# Substitutions in a nanobody against a DUF551 domain-containing protein

The target was a DUF551 domain-containing protein from Alcaligenaceae.

Target sequence: MSNWQPVTTNPPAAGQYEARIQMSEGRFLPIMVRYWDGTKWYSRTGRRYTGFGNCGDLSQQSWRPIPTDGGA

Starting nanobody, numbered sequentially along its chain: EVQLVESGGGLVQAGESLRLSCAASGSISKFFFVGWYRQPPGKQREGVAAIFDEDILYYAESVKGRFAISKANAKNTVYLQMNSLRPEDTAVYYCKVADSYSQYWGQGTQVTVSS

Computed backbone of the complex, before any changes:
Amino acid sequence: MSNWQPVTTNPPAAGQYEARIQMSEGRFLPIMVRYWDGTKWYSRTGRRYTGFGNCGDLSQQSWRPIPTDGGA
Amino acid sequence: EVQLVESGGGLVQAGESLRLSCAASGSISKFFFVGWYRQPPGKQREGVAAIFDEDILYYAESVKGRFAISKANAKNTVYLQMNSLRPEDTAVYYCKVADSYSQYWGQGTQVTVSS
């Protein structure tokens, strides 16, 4: 199965994660990097807010740990 | 409460260009998502192009290299430049924006591409 977790499940630790948003059936925005601070999601560097995890249809949003060897 | 008005649709010949506009009743700088969807005749609405968080760009594979999304925060307007139009691009095109609490859709503008 995919290693994507729903955005309604909190990550286990603060840090950067890959994030994905479904645009429509079978269509996804490019995978992005977002920062989880332990309570909320932020931009990749953690310096500004992001829409990821904070707005829109959360059922269409997922995260996963950043792959260490090029995304296997 | 935000209202969106699309314009720029119409009937064109294959290979021609159109530019769609989506004018918002208020500032668009607060929206983390702006995008264009389309609904072809008898089919489900599908994502076409989007800007997320000001820097993440999405294009459907069928439109890459032909369509370009942009926005002008000073004019509160989102654009879709559509080049090299094909009959399969025929659809009602919808603008969508989203903030922390709500998503807003325009009423749609018809684009018809004849061969």

All structures and binding effects described here were inferred by computation, and none was measured.

## F to Y at position 33, L to Q at position 57, D to L at position 99

The mutant carrying Y33, Q57 and L99 was predicted to diminish binding sharply relative to the starting design, which served as the reference. Binder F33 in CDR1 had rested against target M23, while L57 in CDR2 and D99 in CDR3 only grazed the target. The mutant could not be placed reliably, so no single substitution could be blamed, and the reference stayed.

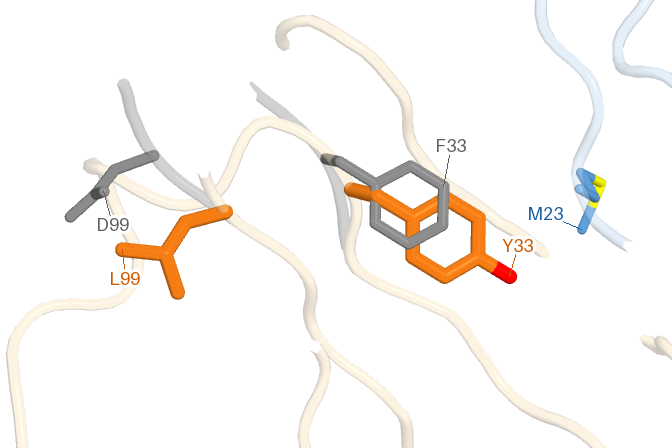
D to L at position 99 and F to Y at position 33 with target M23, showing old side chains in gray, new ones in orange and target residues in blue. In every panel, a dashed line is a polar contact in that particular model; the text goes by what most predictions agree on, which may be fewer bonds.

## F to G at position 32, Y to I at position 58, D to E at position 99

Together, G32, I58 and E99 were predicted to diminish binding greatly and were dropped. Binder F32 in CDR1 had covered target G51 and C55, and Y58 in CDR2 had lain across target M23, R27, F28 and L29. Losing both rings plausibly removed much of the packing, although no dependable complex emerged to confirm it.

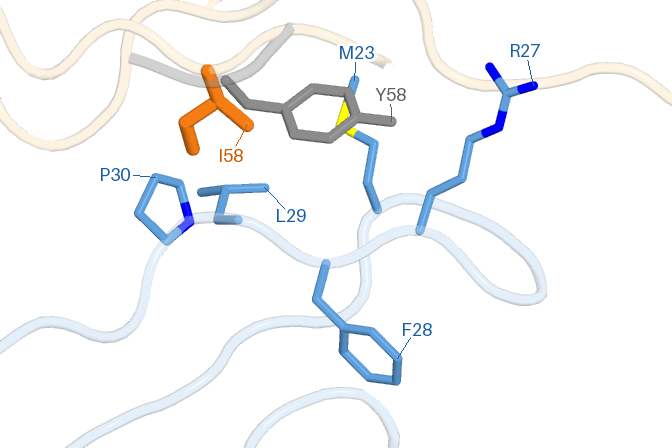
Y to I at position 58, overlaid on the reference pose, with target M23 and R27 through P30.

## F to L at position 52, D to R at position 99

Introducing L52 and R99 was predicted to diminish binding severely, leaving the reference unchanged. In CDR2, L52 still met target I21, L29 and M32 but no longer reached target G51 and F52. R99 merely brushed target C55. Binder F33 also lost target M23, and binder D53 lost its hydrogen bond to target T50. Leucine may have been too small for this hydrophobic patch, though the charge reversal at position 99 could have contributed.

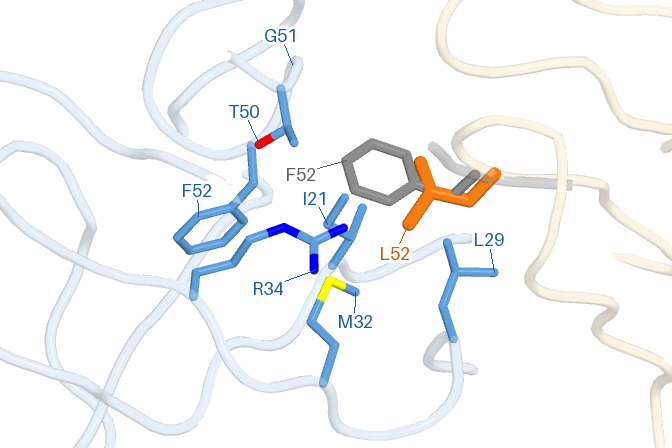
F to L at position 52 with target I21, L29, M32, R34 and T50 through F52.

## F to N at position 32, F to I at position 52, Q to T at position 103

The combination of N32, I52 and T103 was predicted to diminish binding steeply and was set aside. It removed the binder's rings from target C55 and from the patch around target I21, whereas Q103 in CDR3 had only skimmed target D57. The lost rings seemed the likelier cause, but the mutant's placement was too uncertain to tell.

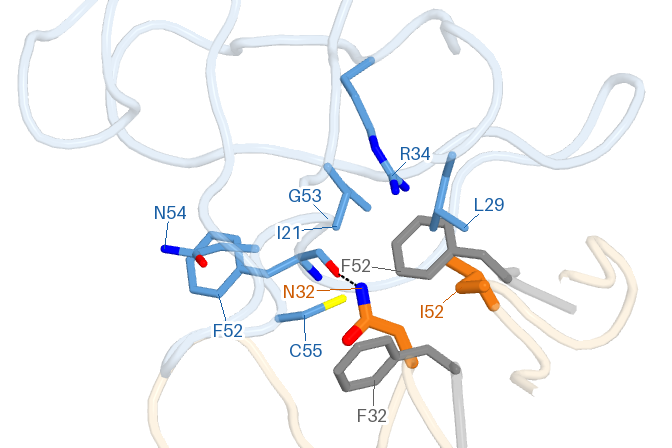
F to I at position 52 and F to N at position 32, with target residues including I21, L29, F52 and C55.

## F to Y at position 33, Q to L at position 103

Pairing Y33 with L103 was predicted to diminish binding heavily, and the reference held. No trustworthy arrangement of the chains was found. Both mutants containing Y33 had now fared badly, suggesting that an added hydroxyl was unwelcome near the nonpolar side chain of target M23, but neither isolated it.

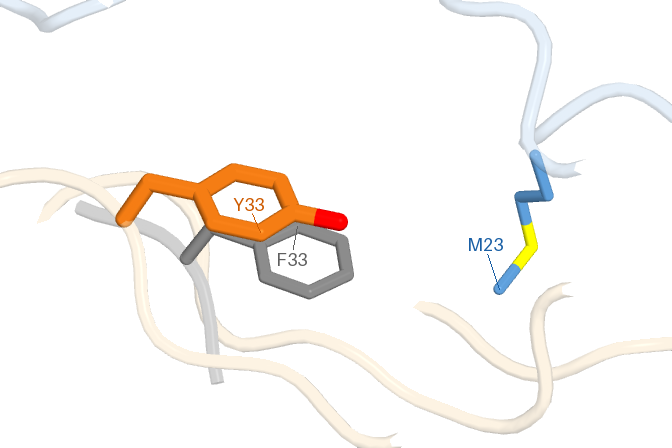
F to Y at position 33 with target M23.

## F to W at position 32, F to V at position 33, Y to E at position 58

The mutant with W32, V33 and E58 was predicted to diminish binding greatly and was discarded. It enlarged the ring beside target C55, shrank one partner of target M23 and gave another a negative charge. That probably suited the methionine poorly, though the new contacts could not be modelled with confidence.

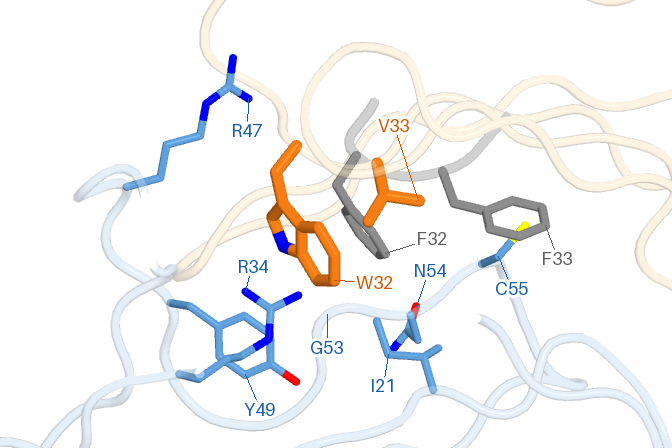
F to W at position 32 and F to V at position 33, with target residues including I21, R34, Y49 and C55.

## F to Q at position 52, I to V at position 56

Q52 and V56, both in CDR2, were predicted to diminish binding sharply and were not retained. Binder F52 had filled the patch around target I21, L29 and M32, and I56 had leaned on target P30 and M32. A polar amide and a shorter branch presumably covered this greasy surface less well, but the mutant had no reliable pose.

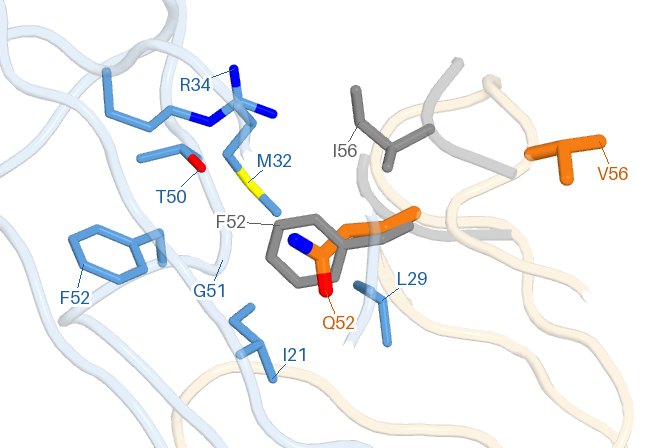
F to Q at position 52 and I to V at position 56, overlaid on the reference pose, with target residues including I21, L29, M32 and F52.

## K to R at position 30, V to L at position 34, A to Y at position 98

R30, L34 and Y98 together were predicted to boost binding, and this mutant became the reference. In CDR3, A98 had made no lasting contact, whereas Y98 lay against target C55 and G56. Glycine leaves the backbone accessible to a flat ring, which may explain the gain. CDR1 positions 30 and 34 had no consistent target contact before or after, but an indirect contribution could not be excluded.

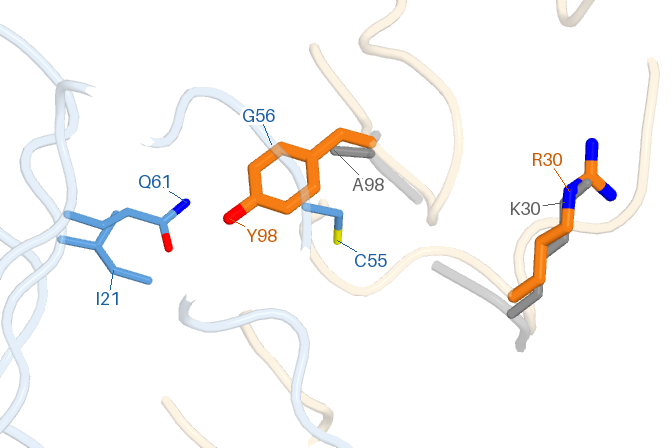
A to Y at position 98 and K to R at position 30, with target I21, C55, G56 and Q61.

## A to Y at position 50, D to M at position 99

Adding Y50 and M99 to the new reference was predicted to diminish binding severely, so neither was kept. Binder A50 in CDR2 had touched target M23, which was also surrounded by binder F33, Y37 and Y58. There was probably no room for another ring, although the mutant gave no credible complex and M99 was not tested alone.

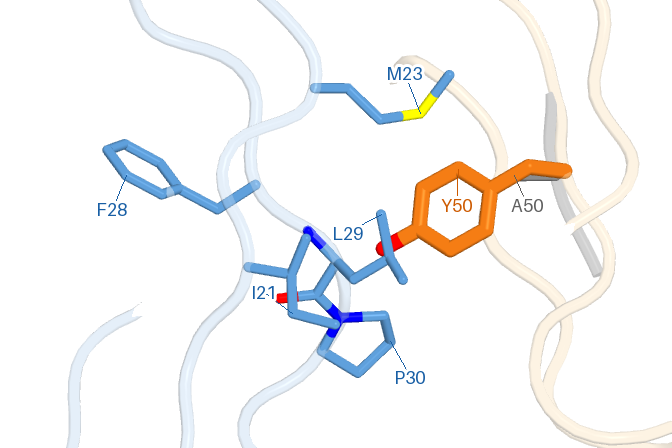
A to Y at position 50, overlaid on the reference pose, with target I21, M23, F28, L29 and P30.

## S to G at position 102, Q to T at position 103

The CDR3 pair G102 and T103 was predicted to boost binding and was carried into the reference. By this stage binder Q103 sat against target G56 and D57, while T103 only grazed G56. Position 102 had no persistent contact in either form. The contacts therefore did not explain the gain. T103 had also appeared in a much poorer mutant, a reminder that a combination says little about each member.

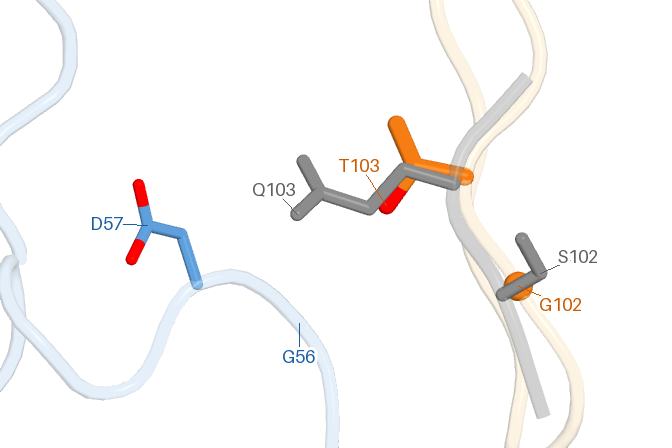
Q to T at position 103 and S to G at position 102, with target G56 and D57.

## D to Y at position 53

On its own, Y53 was predicted to diminish binding greatly, and it was rejected. Binder D53 in CDR2 had formed a salt bridge with target R34 and hydrogen bonds to target T50 and the backbone of G51. The mutant could not be positioned with any certainty. A bulky neutral ring cannot supply that salt bridge and probably disrupted the compact polar network.

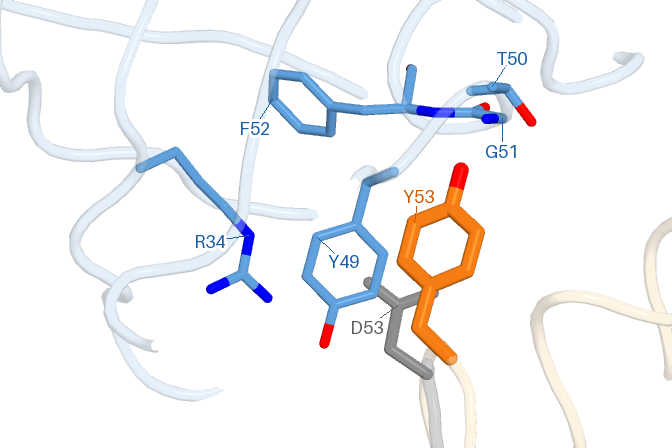
D to Y at position 53 with target R34 and Y49 through F52.

## F to P at position 32

Proline at this CDR1 position was predicted to boost binding and entered the reference. In the preceding reference, F32 had contacted target Y49, T50, G51 and C55, and P32 kept all but T50. Since it gained no partner, the benefit may have come from a stiffer loop or a neater fit of the compact ring.

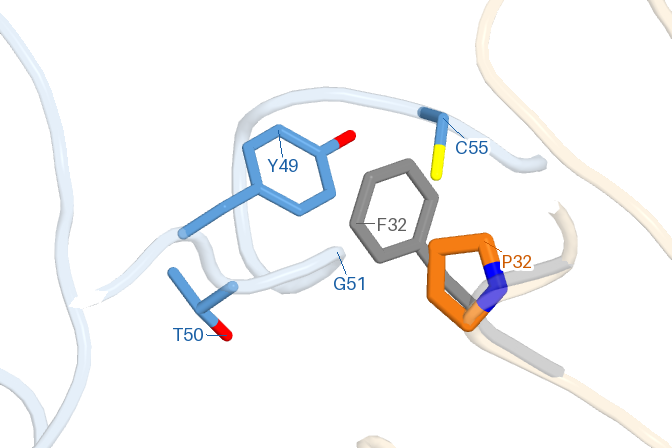
F to P at position 32 with target Y49, T50, G51 and C55.

## P to I at position 32

Replacing that proline with isoleucine was predicted to diminish binding steeply, so P32 stayed. I32 retained target Y49 and G51 but lost C55. Binder D53 gained a salt bridge with target R48 while losing its hydrogen bond to T50. These shifts suggested that the position depended on shape or backbone geometry more than on hydrophobicity.

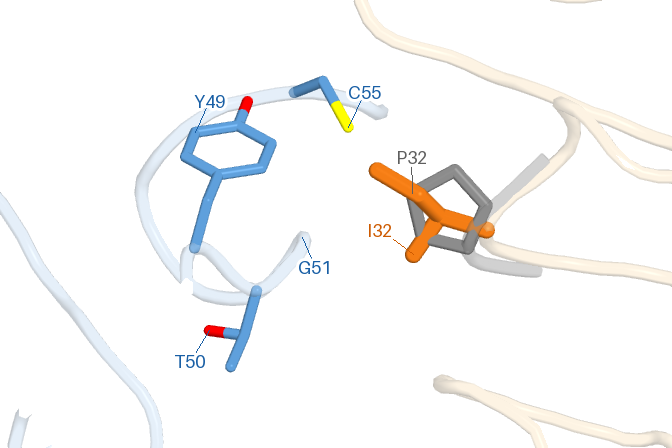
P to I at position 32 with target Y49, T50, G51 and C55.

## Y to V at position 58

The single substitution to V58 was predicted to diminish binding heavily and was not adopted. The tyrosine had spanned target M23, R27, F28 and L29, and the mutant yielded no convincing pose. Valine was probably too short to cover this loop, a reading consistent with the earlier mutants in which isoleucine or glutamate replaced the ring.

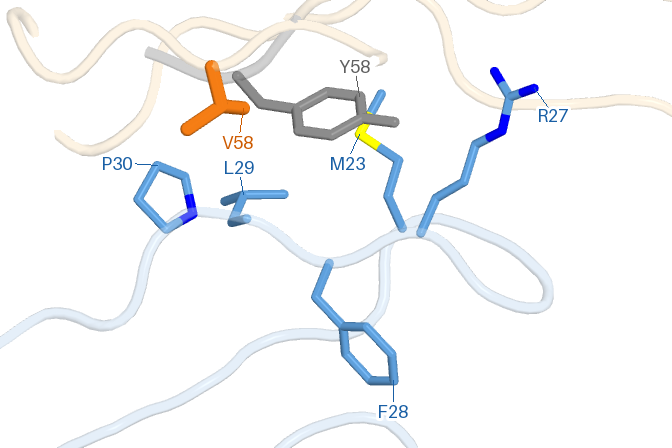
Y to V at position 58, overlaid on the reference pose, with target M23 and R27 through P30.

## P to E at position 32, Y to F at position 98

E32 combined with F98 was predicted to diminish binding sharply, and the reference stood. E32 gave up target Y49 and C55 for a salt bridge with R34 and hydrogen bonds to T50 and the G51 backbone, the same partners that binder D53 used. F98 kept target C55 and G56 and added G51.

Elsewhere, binder G47, S100 and T103 gained contacts, but framework Y37 lost its hydrogen bond to the target M23 backbone, and framework E46 lost its packing and salt bridge with target R27. Those losses, or the loss of proline itself, may have outweighed the additions.

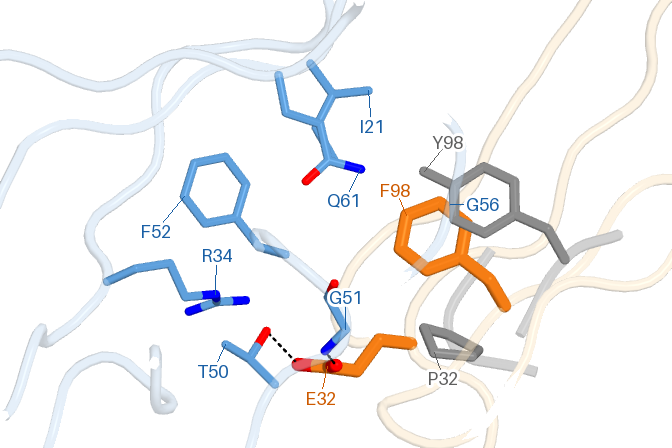
P to E at position 32 and Y to F at position 98, with target residues including R34, T50, G51 and G56.

## D to E at position 53, L to Y at position 57, Y to I at position 98

The mutant bearing E53, Y57 and I98 was predicted to diminish binding, though less drastically, and was not kept. E53 reproduced the aspartate's interactions, and Y57, like the leucine, only brushed target P30. I98 held target C55 but exchanged G56 for D57. Binder D99, S100 and T103 gained hydrogen bonds to that loop, while P32 lost target Y49. Preserving the acid may have limited the damage, but the source of the decline was not isolated.

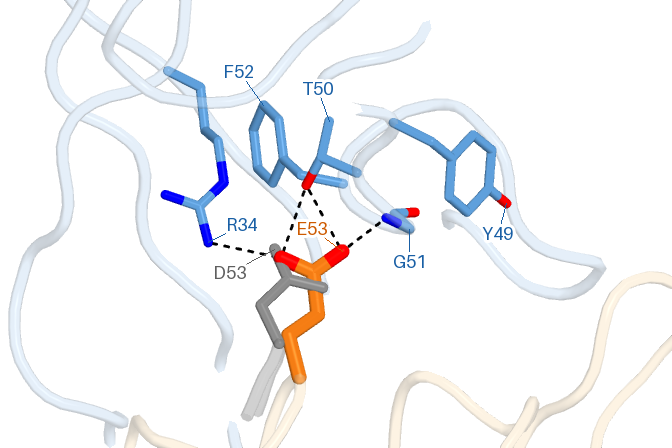
D to E at position 53 with target R34 and Y49 through F52.

## The final design and what the predictions favored

The best design carried R30, P32, L34, Y98, G102 and T103. Together these substitutions were predicted to boost binding greatly over the start, with a confidently modelled interface.

Final sequence: EVQLVESGGGLVQAGESLRLSCAASGSISRFPFLGWYRQPPGKQREGVAAIFDEDILYYAESVKGRFAISKANAKNTVYLQMNSLRPEDTAVYYCKVYDSYGTYWGQGTQVTVSS

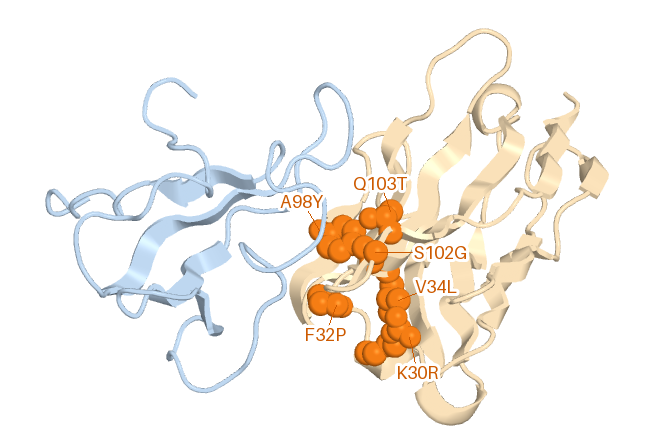
The final complex, with the target in pale blue, the binder in pale orange and side chains differing from the start as orange spheres.

The predictions favored a hydrophobic core with aromatic rings at binder positions 52 and 58, supported by I56. Target M23 was best enclosed by binder F33, Y37, Y58 and a small residue at position 50. Polar contacts completed the site: an acid at binder position 53 for target R34, T50 and G51, and framework Y37, E46 and G47 for the target loop from M23 to R27. Near target C55, the preferred binder residues were proline at position 32, the only gain isolated to one substitution, and tyrosine at position 98.

The predictions disfavored tyrosine at position 53, valine at 58 and isoleucine at 32, each tested alone. Less directly, they argued against replacing binder F33 or F52, or enlarging A50. Every mutant altering binder D99 also fared poorly, but always alongside a substitution in the core. Extra hydrogen bonds or salt bridges brought no predicted advantage when established contacts were lost with them.